Interviewer: Two proteins come first. The target is a bacterial transcriptional repressor with this sequence: MINKALFARHGLRMTEQRELIYSTFVRMNGHQSVDSVYNECIKRGLRIGKTTIYRTLNLFVKLKLVDMLAIRGFPVLYETKKEHHHHFVCTKCHNIYDIKGCAIRGYMPGSKFHAKYHDIVFYGICDRCYNSDEKR
The binder is a nanobody, and its starting sequence is: DVQLVESGGGLVQPGGSLRLSCAASESILRLSLMAWYRQGPGEQRELVAVITPEGTTVYADSVKGRFTISRDNAKNMVYLLMSNLRPEDTAVYYCNRLFYDPWGQGTQVTVSS

Structure prediction before any mutation:
Amino acid sequence: MINKALFARHGLRMTEQRELIYSTFVRMNGHQSVDSVYNECIKRGLRIGKTTIYRTLNLFVKLKLVDMLAIRGFPVLYETKKEHHHHFVCTKCHNIYDIKGCAIRGYMPGSKFHAKYHDIVFYGICDRCYNSDEKR
Amino acid sequence: DVQLVESGGGLVQPGGSLRLSCAASESILRLSLMAWYRQGPGEQRELVAVITPEGTTVYADSVKGRFTISRDNAKNMVYLLMSNLRPEDTAVYYCNRLFYDPWGQGTQVTVSS
């Protein structure tokens, strides 16, 4: 009869996998997808499935250890929890940049709404790409 | 295995303060995500606070602004400073690595007049 002890002998415990996913993710830094974390785990010799990575990252979002980013044209991305900030997407090179501070500085959408948080994403041309186009 | 011993509980009046301690038998905990959990009478165990190896902290909404988790890696200690205590904070408090089952006896905190 198979029991939990037999399952534990065949691989990492769920808790150990979650700690390894967190440490891998933090080391990668930046904005990471499930696929990019999965590929990094493979490079490090960790055999952790995409479903487990997905569930674990979302658990960290629930715990407010990780932020989730929904940016048009990208898969769901994750980043380590940081001070409130916004994002800039270069439409030429497709890099995503962090913008420190709050662009609306406490603006509220009026008395009819009780906003809890906001996200701002700017789309345009980063300085590097803009300067390359100017030289031409 | 790492042994974790909770202490510092007691009886306190509403509005009072307590500092809970979690002593670890090994220094490996400085690399772990550490958590405090609590279980009130007839309730399910709930996560109260987390501290990451890099020092990021998060709290349950019910305790945010009143509780502070900290760690002292040199002493292999994790702390929970509880202030402005309320009767609903009455529970057994447990310390462990995040996602590991709490496995000590915990420390009882009782808030009553």
Where do they meet?

Designer: Residues are counted straight along each chain, not by an antibody scheme. In the starting model, the binder's Leu33, Thr52 and Glu54 rest against the target's Tyr22, and Glu54 also hydrogen-bonds to it. Val50 and Val58 cover the target's Leu65, with Val58 reaching Lys64, which pairs with the binder's Asp61. From the third loop, Leu98 meets the target's Leu63, Phe99 spans Thr15, Arg18, Leu59, Phe60 and Leu63, and Tyr100 touches Thr15. Structures and binding effects alike are calculated here, not measured.

Interviewer: The first candidate carries one edit, T52N, in the second loop. What does it replace?

Designer: Thr52 lies against the target's Tyr22. With asparagine, computed binding goes down sharply, so the starting design stays the reference. The model settles on no reliable placement, so there are no new contacts to read. A likely reason is polarity: asparagine swaps threonine's methyl group for an amide, which suits an aromatic ring less well.

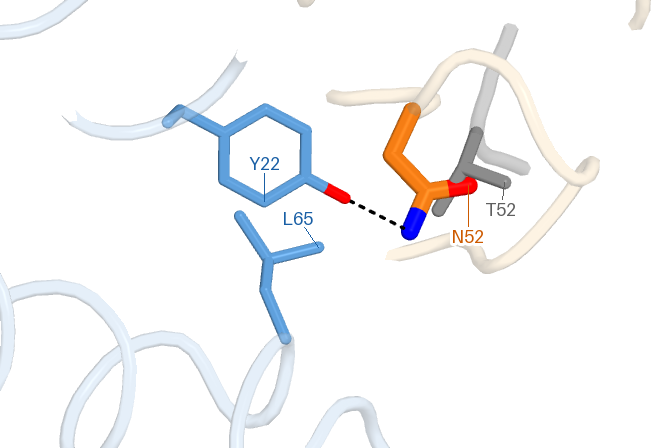
Close-up of T52N, with the old side chain in gray, the new one in orange and the target's Tyr22 and Leu65 in blue. Here and below, any dashes link polar atoms that lie close in one sampled model; a bond that most other predictions lack is treated as absent in the text.

Interviewer: Now a candidate with two second-loop edits, V50P and E54G. What is at stake?

Designer: Val50 covers the target's Leu65, while Glu54 packs against Tyr22 and hydrogen-bonds to it. Computed binding drops a long way, and the reference is unchanged. The pose is too uncertain to show what replaces those contacts. Glycine has no side chain to keep Glu54's interactions, which may contribute, but the two edits can't be separated.

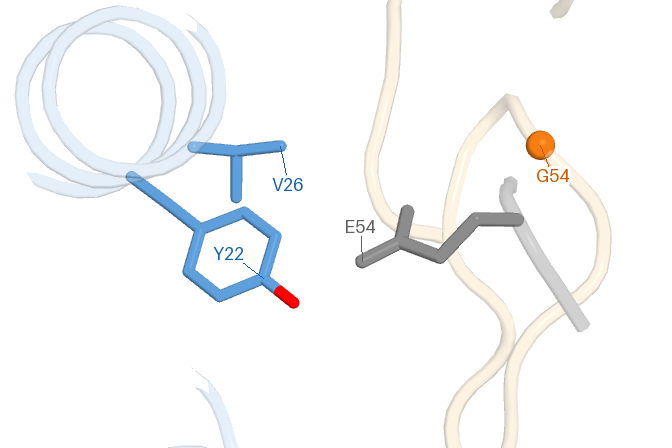
Close-up of E54G beside the target's Tyr22 and Val26.

Interviewer: S32A and T56L come together in the next candidate. Do the old residues do much?

Designer: Very little. Ser32, in the first loop, only brushes the target's Glu19, and Thr56, in the second, holds no lasting contact. Computed binding goes up, and both edits carry forward into a new reference. Ala32 still just grazes Glu19, but Leu56 now packs against the target's Leu65. Greasy against greasy is a plausible source of the gain, though neither edit is tested alone.

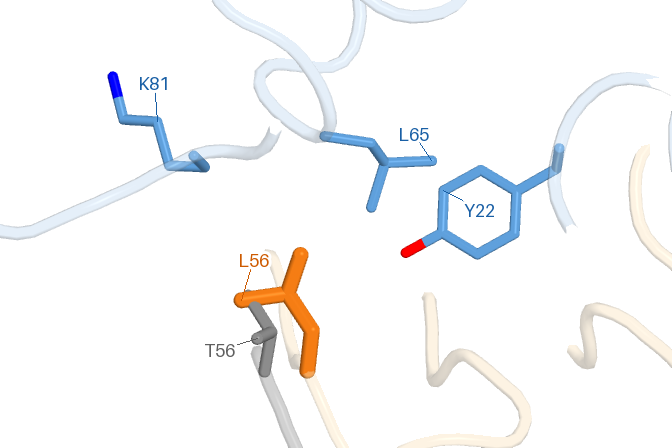
Close-up of T56L near the target's Tyr22, Leu65 and Lys81.

Interviewer: On that reference, what about V58W with F99G?

Designer: Val58 sits over the target's Lys64 and Leu65, and Phe99 fills space among Arg18, Leu59 and Leu63. The result is a steep fall in computed binding, so the reference holds. No dependable contacts emerge for either new residue. One edit adds bulk and the other removes a large aromatic group, so either could upset the packing; the pair doesn't say which.

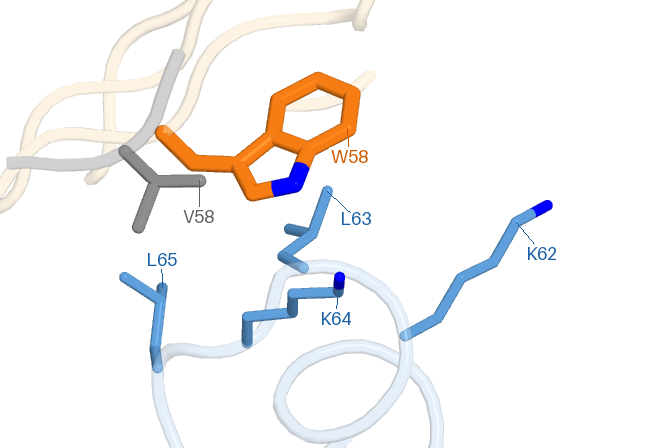
Close-up of V58W around the target's Lys62, Leu63, Lys64 and Leu65.

Interviewer: The same valine changes again in a candidate with V58K and Y100W. What does the tyrosine touch?

Designer: Tyr100 packs on the target's Thr15, while Val58 still covers Lys64 and Leu65. Again computed binding goes down by a large margin, and nothing carries forward. The new side chains can't be placed with confidence. Lysine would bring a positive charge near the target's own Lys64, a possible cost, but the tryptophan may matter too.

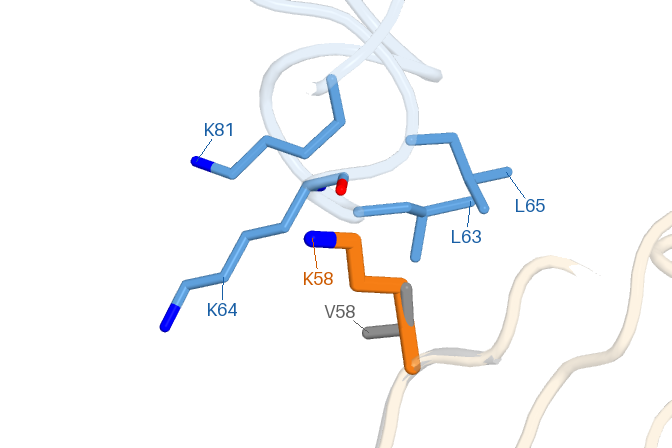
Close-up of V58K, laid onto the earlier design's pose, with the target's Leu63, Lys64, Leu65 and Lys81.

Interviewer: Then a single third-loop edit, L98F. Both residues are nonpolar, so what differs?

Designer: Mainly size. Leu98 rests on the target's Leu63. Computed binding falls heavily with phenylalanine, and the reference remains. No trustworthy pose shows where the ring goes. Since greasy character is kept, the larger aromatic ring may simply fit poorly here.

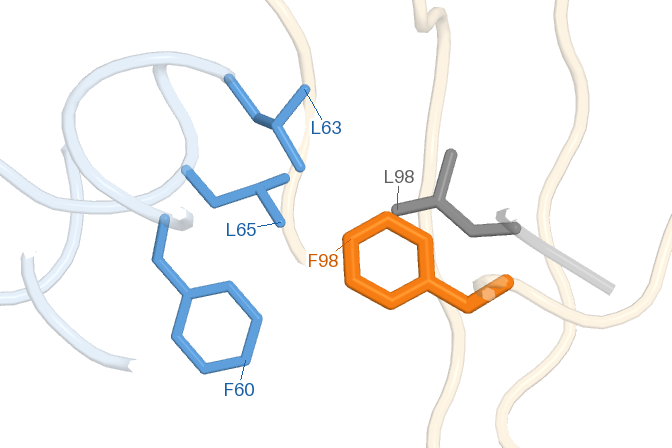
Close-up of L98F with the target's Phe60, Leu63 and Leu65.

Interviewer: Suppose position 98 turns polar instead: L98N, alongside L31M.

Designer: Leu98 has that same contact with Leu63, whereas Leu31, in the first loop, merely skims the target's Glu19. This candidate also takes computed binding far down, leaving the reference in place. Its interface can't be resolved. A polar amide facing Leu63 is a likely handicap, although L31M isn't tested separately.

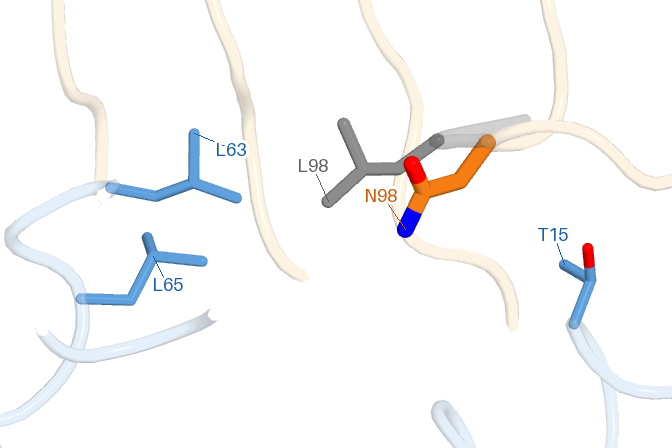
Close-up of L98N, laid onto the earlier design's pose, with the target's Thr15, Leu63 and Leu65.

Interviewer: What does R97D do to the charge in the third loop?

Designer: It reverses it. Arg97 forms a salt bridge with the target's Glu19. Computed binding goes down severely, and the edit is dropped. The model gives no firm position for Asp97. Two negative charges would tend to repel where opposite charges attracted, which probably explains much of the loss.

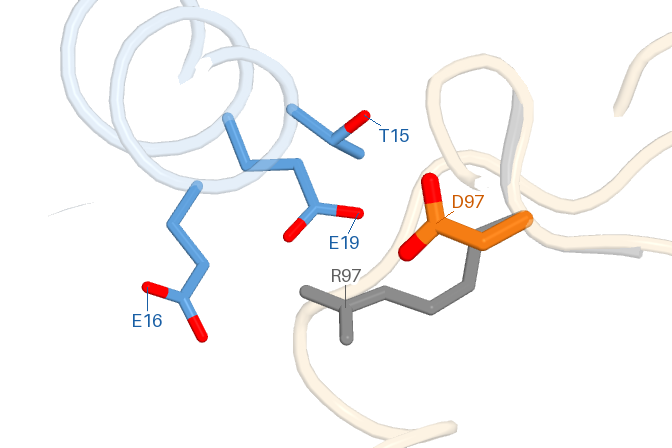
Close-up of R97D, laid onto the earlier design's pose, with the target's Thr15, Glu16 and Glu19.

Interviewer: And R97K, which keeps the positive charge?

Designer: The starting point is the same salt bridge to Glu19. Here computed binding stays about level, so the reference is retained. Lys97 keeps the bridge and also packs on the target's Thr15, while the binder's Phe99 loses its contact with Arg18. The preserved charge is the likely reason so little changes.

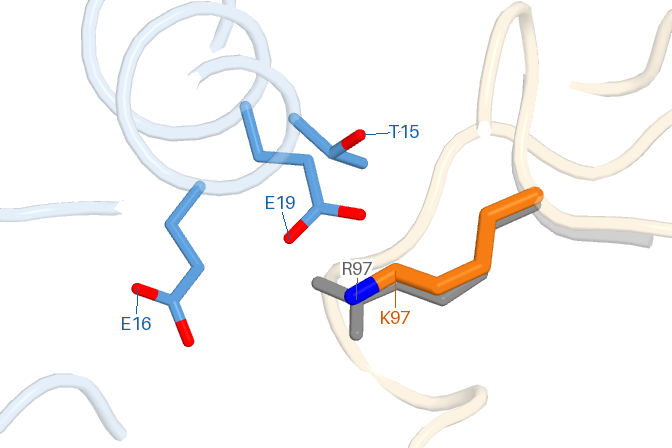
Close-up of R97K with the target's Thr15, Glu16 and Glu19.

Interviewer: The following candidate pairs L33W in the first loop with Y100A in the third. What do they replace?

Designer: Leu33 packs against the target's Glu19 and Tyr22, and Tyr100 against Thr15. There is a large drop in computed binding, and the reference stands. Neither replacement has a contact that can be relied on. Tryptophan may be too bulky for its spot, and alanine gives up an aromatic ring, but their shares are unknown.

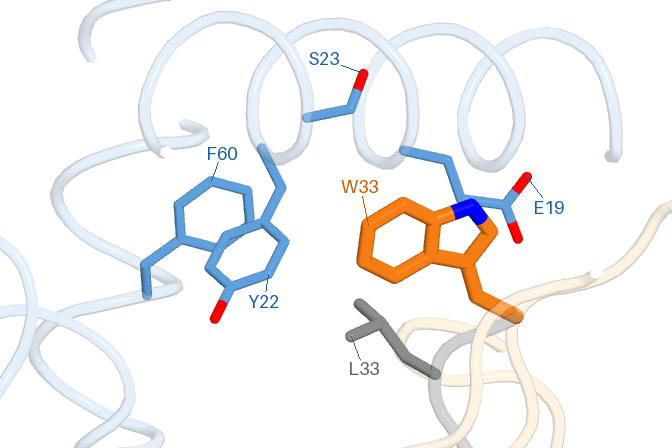
Close-up of L33W with the target's Glu19, Tyr22, Ser23 and Phe60.

Interviewer: E54K arrives together with L98F, which has already been tried alone. What does Glu54 touch now?

Designer: It packs on the target's Tyr22 and Val26, and Leu98 still meets Leu63. Computed binding plunges, with no change of reference. No clear pose emerges. L98F alone gives a similarly large loss, so the oversized ring may be enough to account for this one, and E54K's own effect stays open.

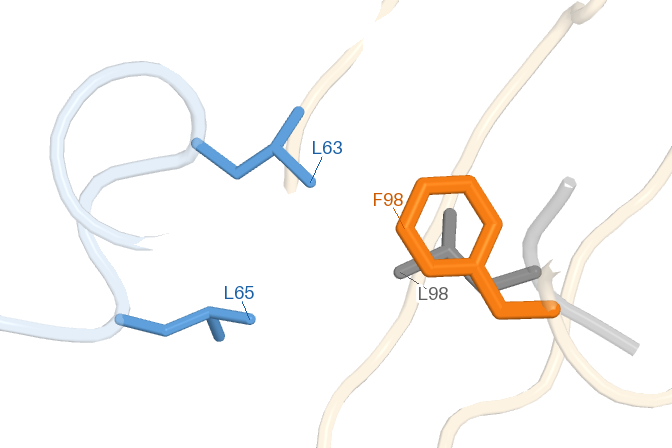
Close-up of L98F in the candidate that also carries E54K, with the target's Leu63 and Leu65.

Interviewer: Back to position 33, with a subtler edit: L33I.

Designer: Leu33 touches the target's Glu19 and Tyr22. Computed binding goes up, and Ile33 joins the reference. It packs on Tyr22 and Phe60, and its backbone hydrogen-bonds to Glu19. Elsewhere, the binder's Asp1 pairs with Arg13, Pro53 reaches Tyr22 and Leu56 reaches Lys81, while Phe99 loses Arg18. Isoleucine stays nonpolar and similar in size, so its branched shape may suit the spot better.

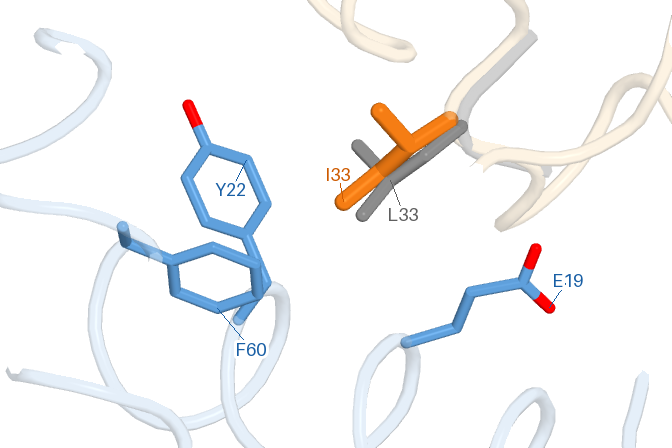
Close-up of L33I with the target's Glu19, Tyr22 and Phe60.

Interviewer: What about R30E, also in the first loop?

Designer: Arg30 has no lasting contact with the target. Even so, computed binding goes up, and Glu30 is carried forward. The new residue makes no steady contact either, so the contacts don't explain the gain.

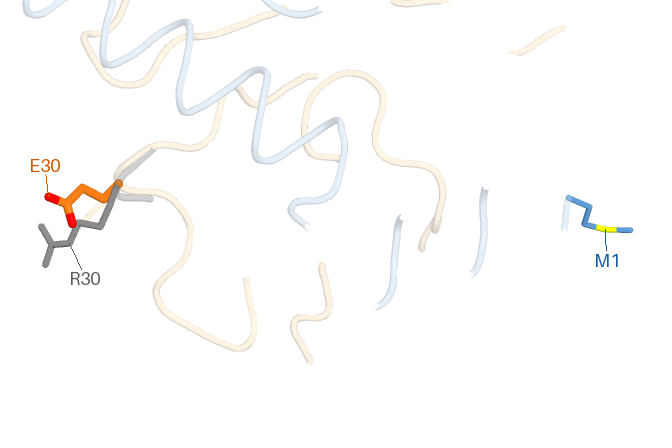
Close-up of R30E with the target's Met1.

Interviewer: Tyr100 now changes by itself, as Y100R. What is it doing in this reference?

Designer: It hydrogen-bonds to the target's Arg13 and packs on Thr15. Computed binding is essentially unchanged, so tyrosine stays. Arg100 only grazes Thr15. Those tyrosine contacts may therefore carry little weight in the prediction.

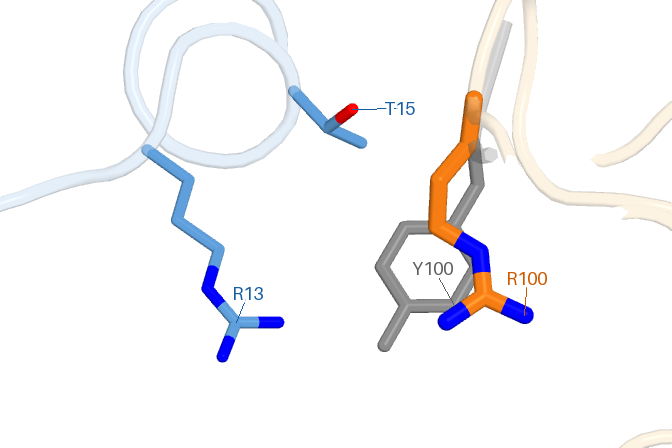
Close-up of Y100R with the target's Arg13 and Thr15.

Interviewer: And if Y100R is joined by L56I?

Designer: Leu56 packs on the target's Leu65 and Lys81, and Tyr100 has the contacts just described. Computed binding goes down, though less drastically than in the steepest falls, and the reference is kept. Ile56 only skims Tyr22 and Leu65. Arg100 packs on Thr15 but sits near Arg13, a like charge. Ile33 regains Glu19 and Glu54 regains Val26. Y100R alone is neutral, so the weaker packing at 56 is a reasonable suspect, not a proven one.

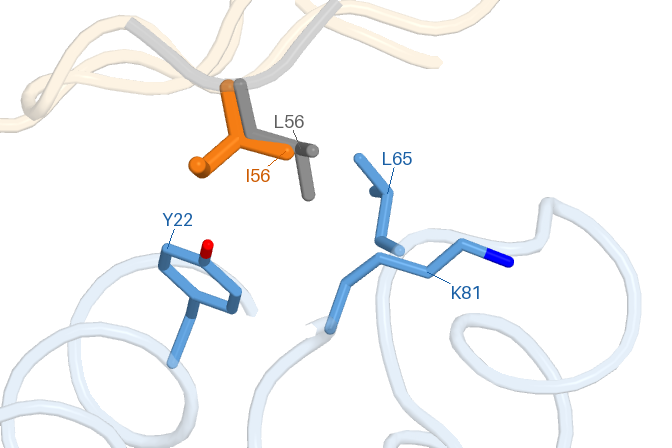
Close-up of L56I with the target's Tyr22, Leu65 and Lys81.

Interviewer: Which design finishes on top?

Designer: The reference with S32A, T56L, L33I and R30E. Its predicted binding is far better than the start's, and its modelled interface is held with moderate confidence. Its sequence is: DVQLVESGGGLVQPGGSLRLSCAASESILELAIMAWYRQGPGEQRELVAVITPEGLTVYADSVKGRFTISRDNAKNMVYLLMSNLRPEDTAVYYCNRLFYDPWGQGTQVTVSS

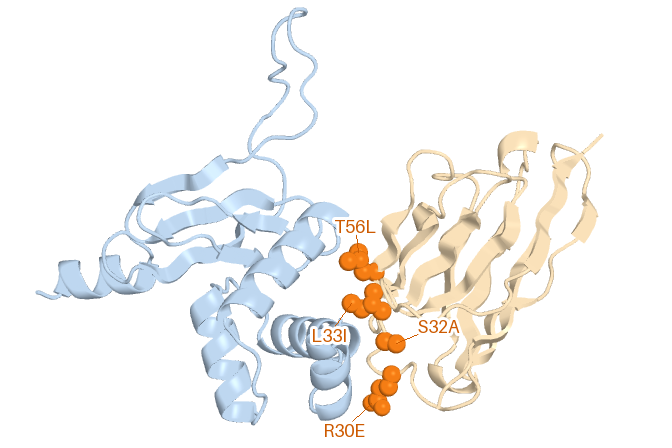
The whole final complex, with the target in pale blue, the binder in pale orange and the side chains that differ from the start as orange spheres.

Interviewer: So what does this target want from a binder?

Designer: The predictions favor a snug, mostly nonpolar surface with a few well-placed charges. Around the target's Tyr22, they favor isoleucine at 33 and threonine at 52. Over Leu65, leucine at 56 and valine at 58 look best, and bulk or positive charge at 58 is a risk, though both were seen only in paired edits. At 98, facing Leu63, keep leucine: phenylalanine fails alone in the predictions, and asparagine fares badly in a pair. At 97, keep a positive charge for Glu19; arginine and lysine both serve, and aspartate should be avoided.

Val50, Glu54 and Phe99 are best left alone, since every candidate that changes them falls sharply, but always with a second edit. Position 100 seems more forgiving, as arginine alone is tolerated. Glutamate at 30 is favored for reasons the contacts don't reveal.